The target is a peptidase, or possibly one domain of it: MIASFRHKGLKKLYEQGDRSKIAADYADKIERILARLDQAADPADMDLPGYRLHGLKGDLKGFWSVTVSGNWRIIFRFDDGHADDVDLIDYH

The starting binder is a nanobody, numbered sequentially along its chain: QVQLQESGGGLVQAGGSLRLSCAVSGITSSIKVMYWYRQAPGKQRELVAIIDKSGNTEYADSAKGRFTISRDNTKNTVYLQMDNLKPEDTAVYYCNAARFPQSYWGQGTQVTVSS

Computed backbone of the complex, before any changes:
């Protein structure tokens, strides 16, 4: 279950089905990622082929990352079985 | 409200095939993603396959190359074609529908693969 978002466009998509703040080319993939994340019990549930699940370091220590496309990532924390601070970032 | 009904399960010998169906009824226009999950005795429920409304598919490693998820939007039905079945595929298979933030589950259909 997703408990919180850092990204307002993802929140709008998740809560209202409104794609207006999400790039059209990525919207289907982002919906699949969010749908899987909403059902995940822990980060390992996000380990699908092509998602490239991994933990982040440095300023984002404690976050996990999955690939949307190119350098774009959805990142999230897990706390007590919920996904928190879900964000969409351009990660180099 | 959305309701899901699985069918097509049963007993099959290893190497055989089954086709599962998930009939979706109720208010279906806002469903974003459909899934097949399975749960074997003594194990946690695991993802098998994903299909979105545009027809894009994703598979767990255990299903890749043997299972095919598909949908018929005119019938509001999602299918799981399972080929080259193995005893380790024995499980209750569930369909699931995501309509953010709501998720709907079917009751499941038993698949048993004998060696």
């Amino acid at each position: 279950m997703i408990a919180s978002f850092r990204h307002k466009g993802l929140k709008k998509l998740y809560e209202q089905g409104d794609r207006s703040k999400i790039a059209a080319d990525y919207a289907d993939k982002i919906e699949r990622i969010l749908a899987r994340l909403d059902q995940a019990a822990d980060p390992a549930d996000m380990d699908l082929p092509g998602y490239r699940l991994h933990g982040l370091k440095g300023d984002l220590k404690g976050f996990w990352s999955v690939t949307v496309s190119g350098n774009w990532r959805i990142i999230f924390r897990f706390d007590d079985g919920h996904a928190d601070d879900v964000d969409l970032i351009d990660y180099h | 409200q959305v309701q899901l009904q699985e069918s097509g399960g049963g007993l099959v010998q290893a190497g055989g095939s089954l086709r599962l169906s998930c009939a979706v009824s109720g208010i279906t226009s806002s469903i974003k993603v459909m899934y097949w999950y399975r749960q074997a005795p003594g194990k946690q429920r695991e993802l098998v396959a994903i299909i979105d409304k545009s027809g894009n598919t994703e598979y767990a490693d255990s299903a890749k190359g043997r299972f095919t998820i598909s949908r018929d939007n005119t019938k509001n039905t999602v299918y799981l074609q399972m080929d080259n079945l193995k005893p380790e595929d024995t499980a209750v298979y569930y369909c699931n529908a995501a309509r953010f933030p709501q998720s709907y589950w079917g009751q499941g259909t038993q698949v048993t693969v004998s060696s």

All structures and binding outcomes here are a computer model's predictions, not measurements.

The first round makes the mutation N96S in the nanobody's CDR3, where the asparagine hydrogen-bonds to target Q39. By the model, the mutant is far more likely to bind, and it becomes the baseline. The serine has no consistent partner in this structure, and binder Y35 loses its hydrogen bond to the backbone of target R36. These contacts do not explain the gain.

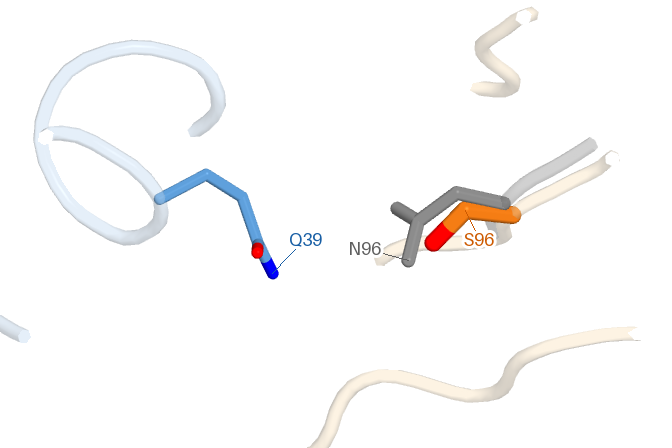
N96S beside target Q39, with the old side chain in gray, the new one in orange and target residues in blue. These views use one predicted model apiece and draw its polar contacts as dashes; the text counts only contacts that most of the models share.

Next comes F100Y, also in CDR3. The phenylalanine rests against the target's helical residues Y14, E31, L34 and A35. Predicted binding is greatly reduced, so F100 stays. Tyrosine keeps touching Y14, L34 and A35 and hydrogen-bonds to the backbone of E31 and A35, while binder K32 loses its contact and salt bridge with target E31. This largely nonpolar patch may have little room for a hydroxyl, even one that finds partners.

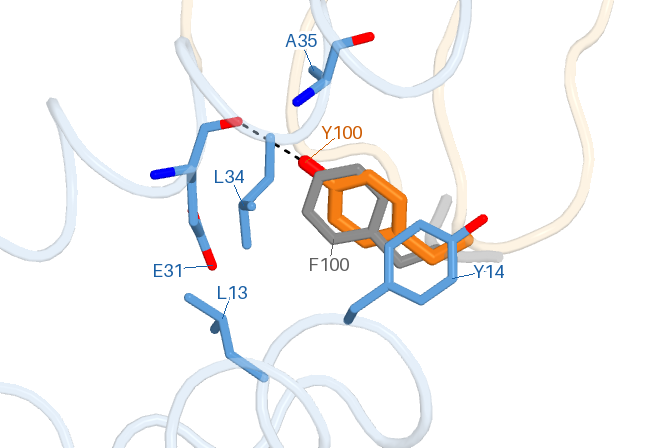
F100Y among target L13, Y14, E31, L34 and A35.

In CDR2, D52Y replaces an aspartate that lies against target R32 and forms a salt bridge with it, close to the like-charged target D28. The mutant is expected to be a much weaker binder and is dropped. The model cannot place it on the target with confidence, so its contacts are uncertain. Trading a compact counter-charge to R32 for a bulky neutral ring is a plausible cause.

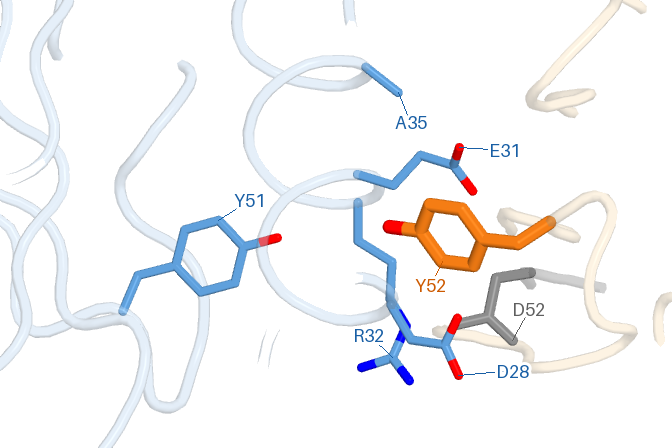
D52Y with target D28, E31, R32, A35 and Y51.

F100M returns to the CDR3 phenylalanine that contacts target Y14, E31, L34 and A35. This mutation is predicted to boost binding and joins N96S in the baseline. Methionine holds on to Y14, L34 and A35, and its flexible, nonpolar chain may fit them better than a rigid ring. Binder K32 loses its salt bridge to target E31 here just as it does with tyrosine, so that loss cannot account for the opposite outcomes.

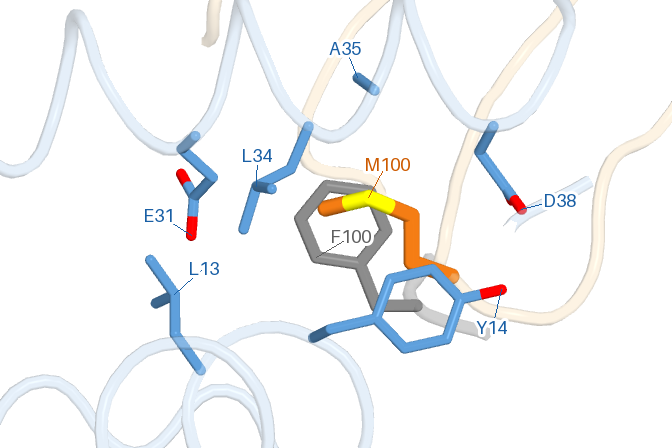
F100M surrounded by target L13, Y14, E31, L34, A35 and D38.

The next round tries S54Y, at a CDR2 serine that hydrogen-bonds to target D28. The model rates this design less likely to bind, and the serine is kept. The tyrosine leans against D28 without making the hydrogen bond. A carboxylate is probably better served by a polar or charged partner than by the side of an aromatic ring.

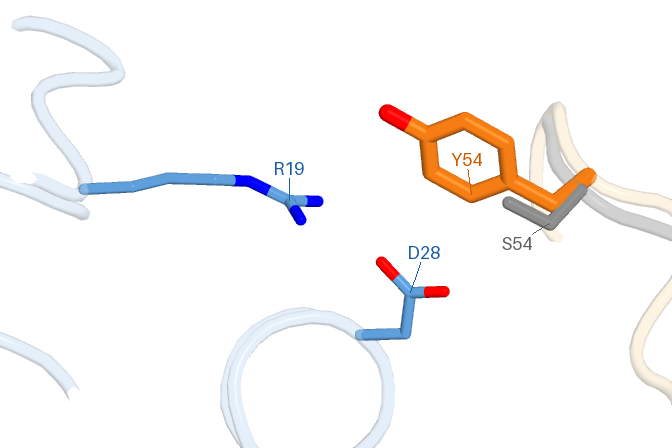
S54Y near target R19 and D28.

A97Y changes a CDR3 alanine that only grazes target Q39. Predicted binding falls sharply, leaving the baseline as it is. The tyrosine makes no lasting contact with the target. Elsewhere, binder S103 gains a hydrogen bond to target Q39, and binder V33 loses touch with target R32. The large ring may disturb the base of CDR3, though the contacts alone do not establish that.

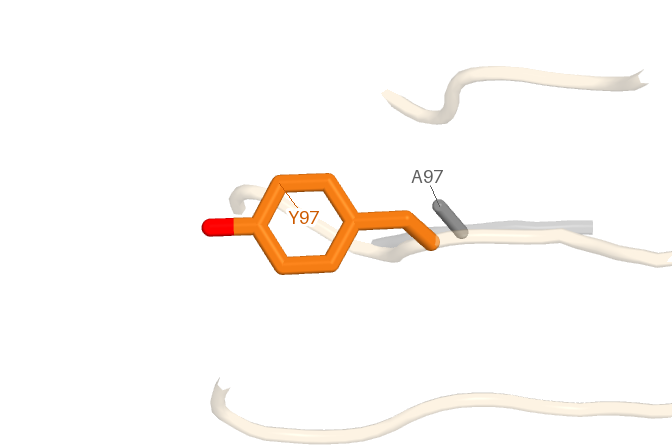
A97Y, with no target residue near enough to be drawn.

In CDR1, Y35F removes the hydroxyl from a tyrosine that lies against target A35 and Q39 and hydrogen-bonds to the backbone of A35. The result is expected to be a stronger binder, so the baseline now carries N96S, F100M and Y35F.

The phenylalanine contacts target A35, R36 and Q39. Binder S103 gains a hydrogen bond to Q39, while binder I50 loses contact with R36. A helix's backbone carbonyls usually have partners already, so the hydroxyl's bond may have been worth little, and the plain ring may settle more comfortably on the helix.

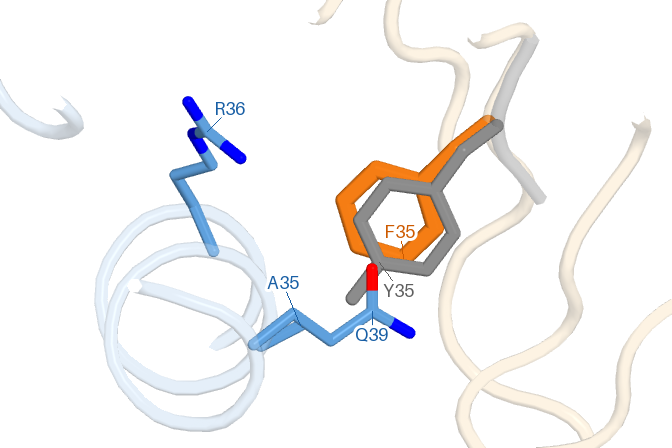
Y35F against target A35, R36 and Q39.

E58R reverses a charge in CDR2. The glutamate touches target R32 and Y51, forming a salt bridge with the former and a hydrogen bond with the latter. The mutation is predicted to diminish binding and is not kept. Arginine reaches target L48 and hydrogen-bonds to the backbone of P49, but it also sits near the positive K29 and R32. Repulsion from those target residues is the likely cost, and new contacts from binder K32 and M100 to target E31 do not make up for it.

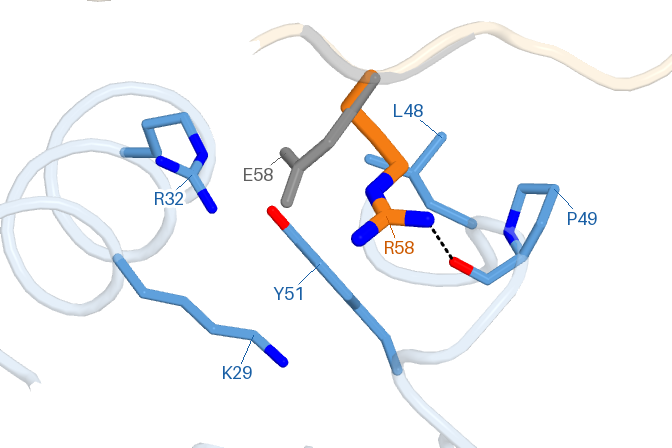
E58R with target K29, R32, L48, P49 and Y51.

V33Y alters a CDR1 valine that sits against target R32 and A35. By the model, this mutant is much less likely to bind, and V33 remains. The tyrosine touches target E31, R32 and A35, hydrogen-bonding to E31 and to the backbone of R32. Around it, binder F35 loses contact with target R36, and binder K32 trades close packing against E31 for a salt bridge. The site probably suits a small nonpolar group, with a large ring displacing its neighbors despite the added bonds.

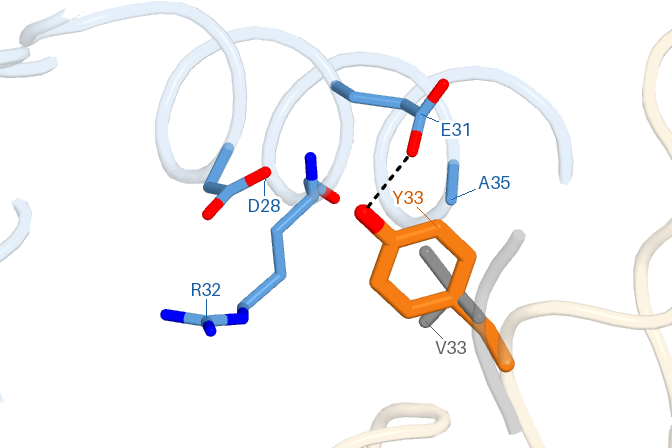
V33Y alongside target D28, E31, R32 and A35.

S96V revisits the CDR3 serine, which in the current baseline does hydrogen-bond to target Q39. Predicted binding is essentially unchanged, and the serine stays. Valine has no regular contact with the target, and the hydrogen bond from the binder's framework residue Y37 to Q39 also disappears. Neither bond to Q39 seems essential in this setting.

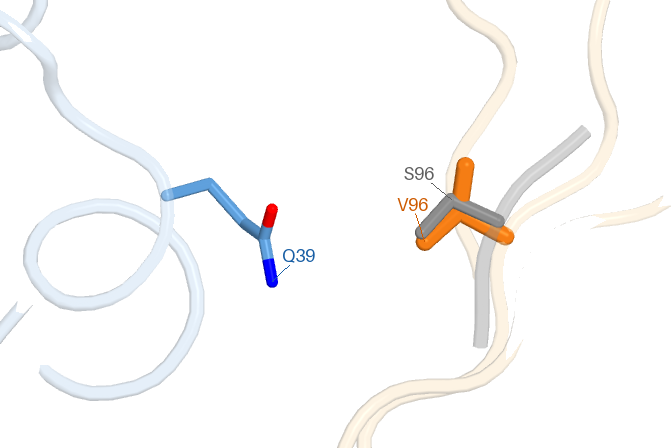
S96V next to target Q39.

The following mutation is F35W, at the CDR1 ring that contacts target A35, R36 and Q39. A much weaker binder is expected, so phenylalanine is retained. Tryptophan still touches A35 and Q39 but not R36. Binder Y37 loses both its packing and its hydrogen bond with Q39, and binder K32 comes away from target E31. Taken with the tyrosine result, this suggests a space that fits a phenyl ring and little more.

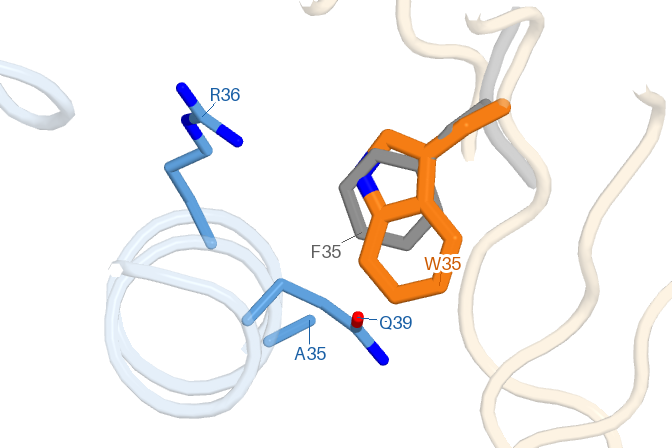
F35W facing target A35, R36 and Q39.

S54R puts an arginine in place of the CDR2 serine that hydrogen-bonds to target D28. The model finds the design about as likely to bind as the baseline, which stands. Arginine forms a salt bridge with D28, while binder S103 loses its hydrogen bond to target Q39. The charge pair may be worth no more than the serine's bond once the cost of ordering a long side chain and shedding its water is paid.

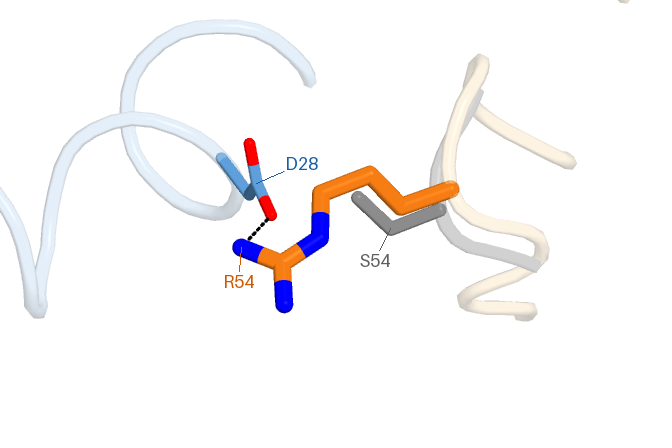
S54R and target D28.

Back in CDR3, A98P replaces an alanine that just brushes target A35. It is predicted to diminish binding greatly and is discarded. The proline sits against A35, and binder N56 gains a hydrogen bond to target D28, so the contacts give no reason for the drop. Proline restricts the backbone and lacks an amide hydrogen, which could strain the loop that presents binder M100.

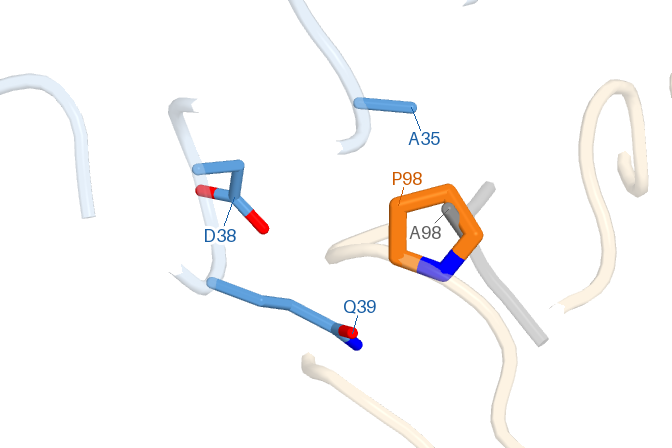
A98P near target A35, D38 and Q39.

S54K tests another replacement for the CDR2 serine bonded to target D28. Predicted binding holds about level, and S54 is left in place. Lysine lies against D28 and forms a salt bridge with it, but also approaches the positive target R19. Binder W105 picks up a contact with target Q39. Across the variants tried, position 54 seems to need a polar interaction with D28, with no evident bonus for charge.

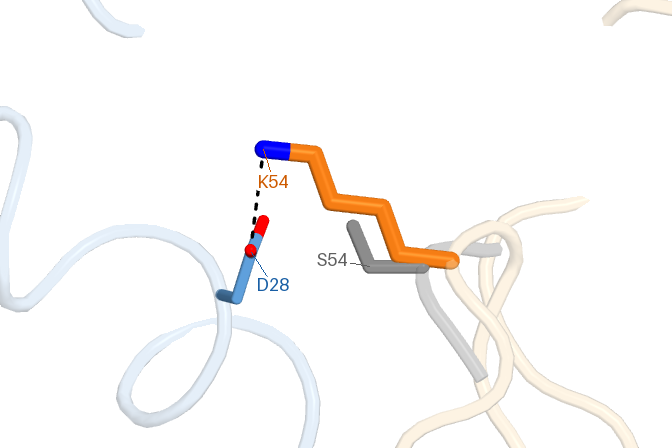
S54K beside target D28.

The next mutation, S103R, is at a CDR3 serine that hydrogen-bonds to target Q39. The mutant is expected to bind about as well as the baseline and is not adopted. Arginine stretches across target M1, D38 and Q39 and forms a salt bridge with D38. These contacts may be too exposed to water to add much, or may merely compensate for the serine's lost bond.

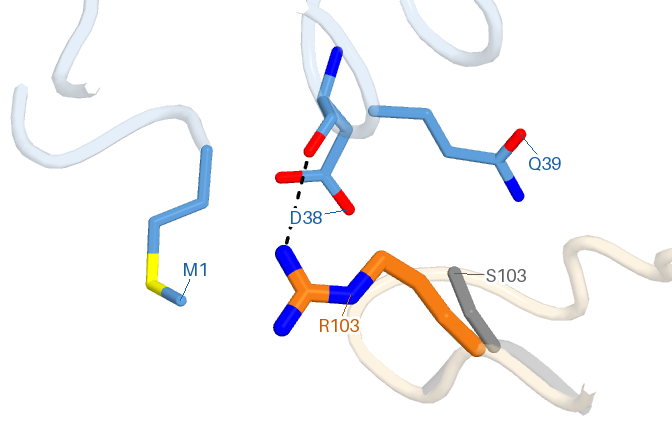
S103R with target M1, D38 and Q39.

V33E introduces a charge at the CDR1 valine that touches target R32 and A35. Predicted binding is strongly reduced, and the valine again stays. Glutamate keeps those contacts but forms no salt bridge with R32 and lies near the negative target E31. Binder K32 gains a salt bridge to E31 and binder I50 touches target R36, without rescuing the design. An unpaired charge beside a like charge probably suits this snug site poorly.

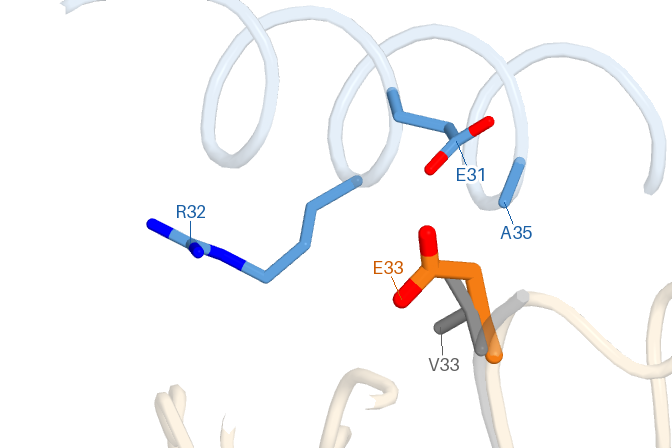
V33E among target E31, R32 and A35.

S96N restores the original CDR3 asparagine in place of the serine that hydrogen-bonds to target Q39. The model sees little difference in the likelihood of binding, so the baseline keeps S96. Asparagine makes the same bond to Q39. Binder Y37 no longer rests against Q39 and binder S103 loses its bond to it, while binder N56 gains one to target D28. The large early benefit of N96S therefore does not reappear alongside M100 and F35. It may depend on the surrounding residues or partly reflect variation in the predictions.

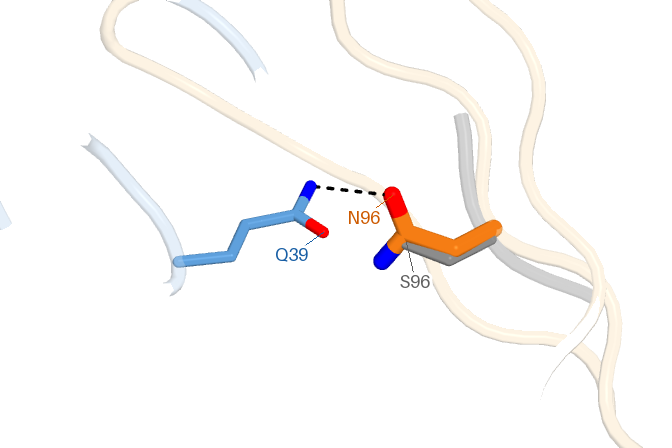
S96N close to target Q39.

E58V removes the CDR2 glutamate that forms a salt bridge with target R32 and a hydrogen bond with target Y51. Predicted binding stays about the same, and E58 is retained. Valine gives up both interactions and touches target L48 instead. Binder I50, M100 and P101 gain contacts with target R36, E31 and E15, respectively, while binder S103 loses its bond to Q39. The salt bridge appears replaceable, which supports the idea that arginine suffers here from its positive charge.

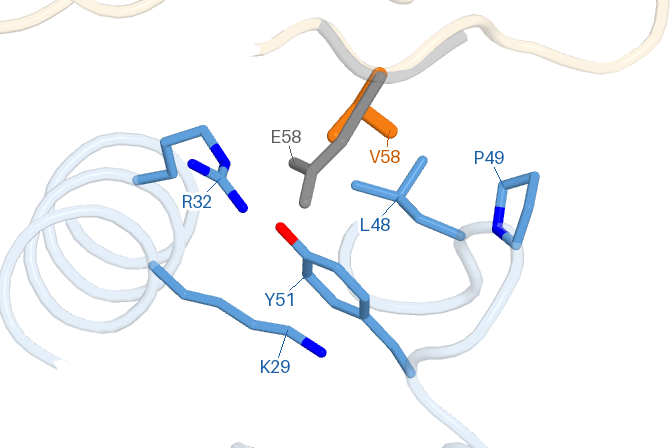
E58V with target K29, R32, L48, P49 and Y51.

The best design overall carries Y35F, N96S and F100M. It has a confidently modelled interface and is predicted to be far more likely to bind than the starting nanobody. Its sequence is: QVQLQESGGGLVQAGGSLRLSCAVSGITSSIKVMFWYRQAPGKQRELVAIIDKSGNTEYADSAKGRFTISRDNTKNTVYLQMDNLKPEDTAVYYCSAARMPQSYWGQGTQVTVSS

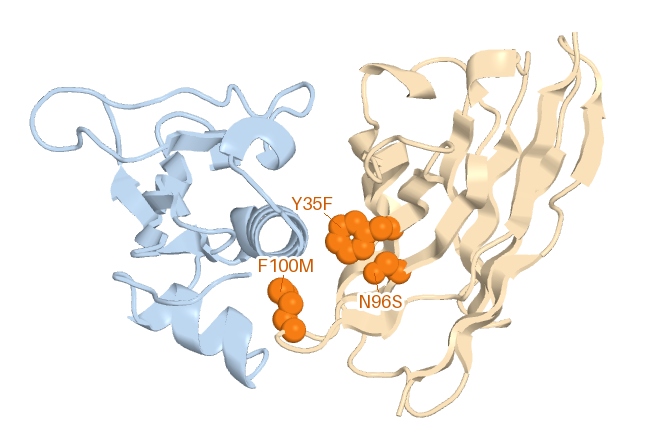
The final complex, with the target in pale blue, the binder in pale orange and the side chains that differ from the start as orange spheres.

The predictions favor a binder that fits closely along the target's helical surface from D28 to Q39 and reaches nearby Y14. Nonpolar side chains of the right size matter most: a small valine at binder position 33 against target R32 and A35, phenylalanine at 35 against A35, R36 and Q39, and methionine at 100 against Y14, L34 and A35. The framework residues Y37 and L47 also contact the target, but are untested.

Among the binder's polar positions, the model favors keeping D52 paired with target R32, although only tyrosine is tried in its place. Position 54 does about equally well with serine, arginine or lysine facing target D28, and position 58 with glutamate or valine. Near target Q39, position 96 accepts serine, valine or asparagine once F35 and M100 are present, and 103 accepts serine or arginine.

The predictions argue against tyrosine at binder positions 33, 52, 54, 97 and 100, tryptophan at 35 and proline at 98. They also disfavor a negative charge at 33, near target E31, and a positive one at 58, near target K29 and R32. On this surface, they tend to reward a good fit more than an extra hydrogen bond or salt bridge.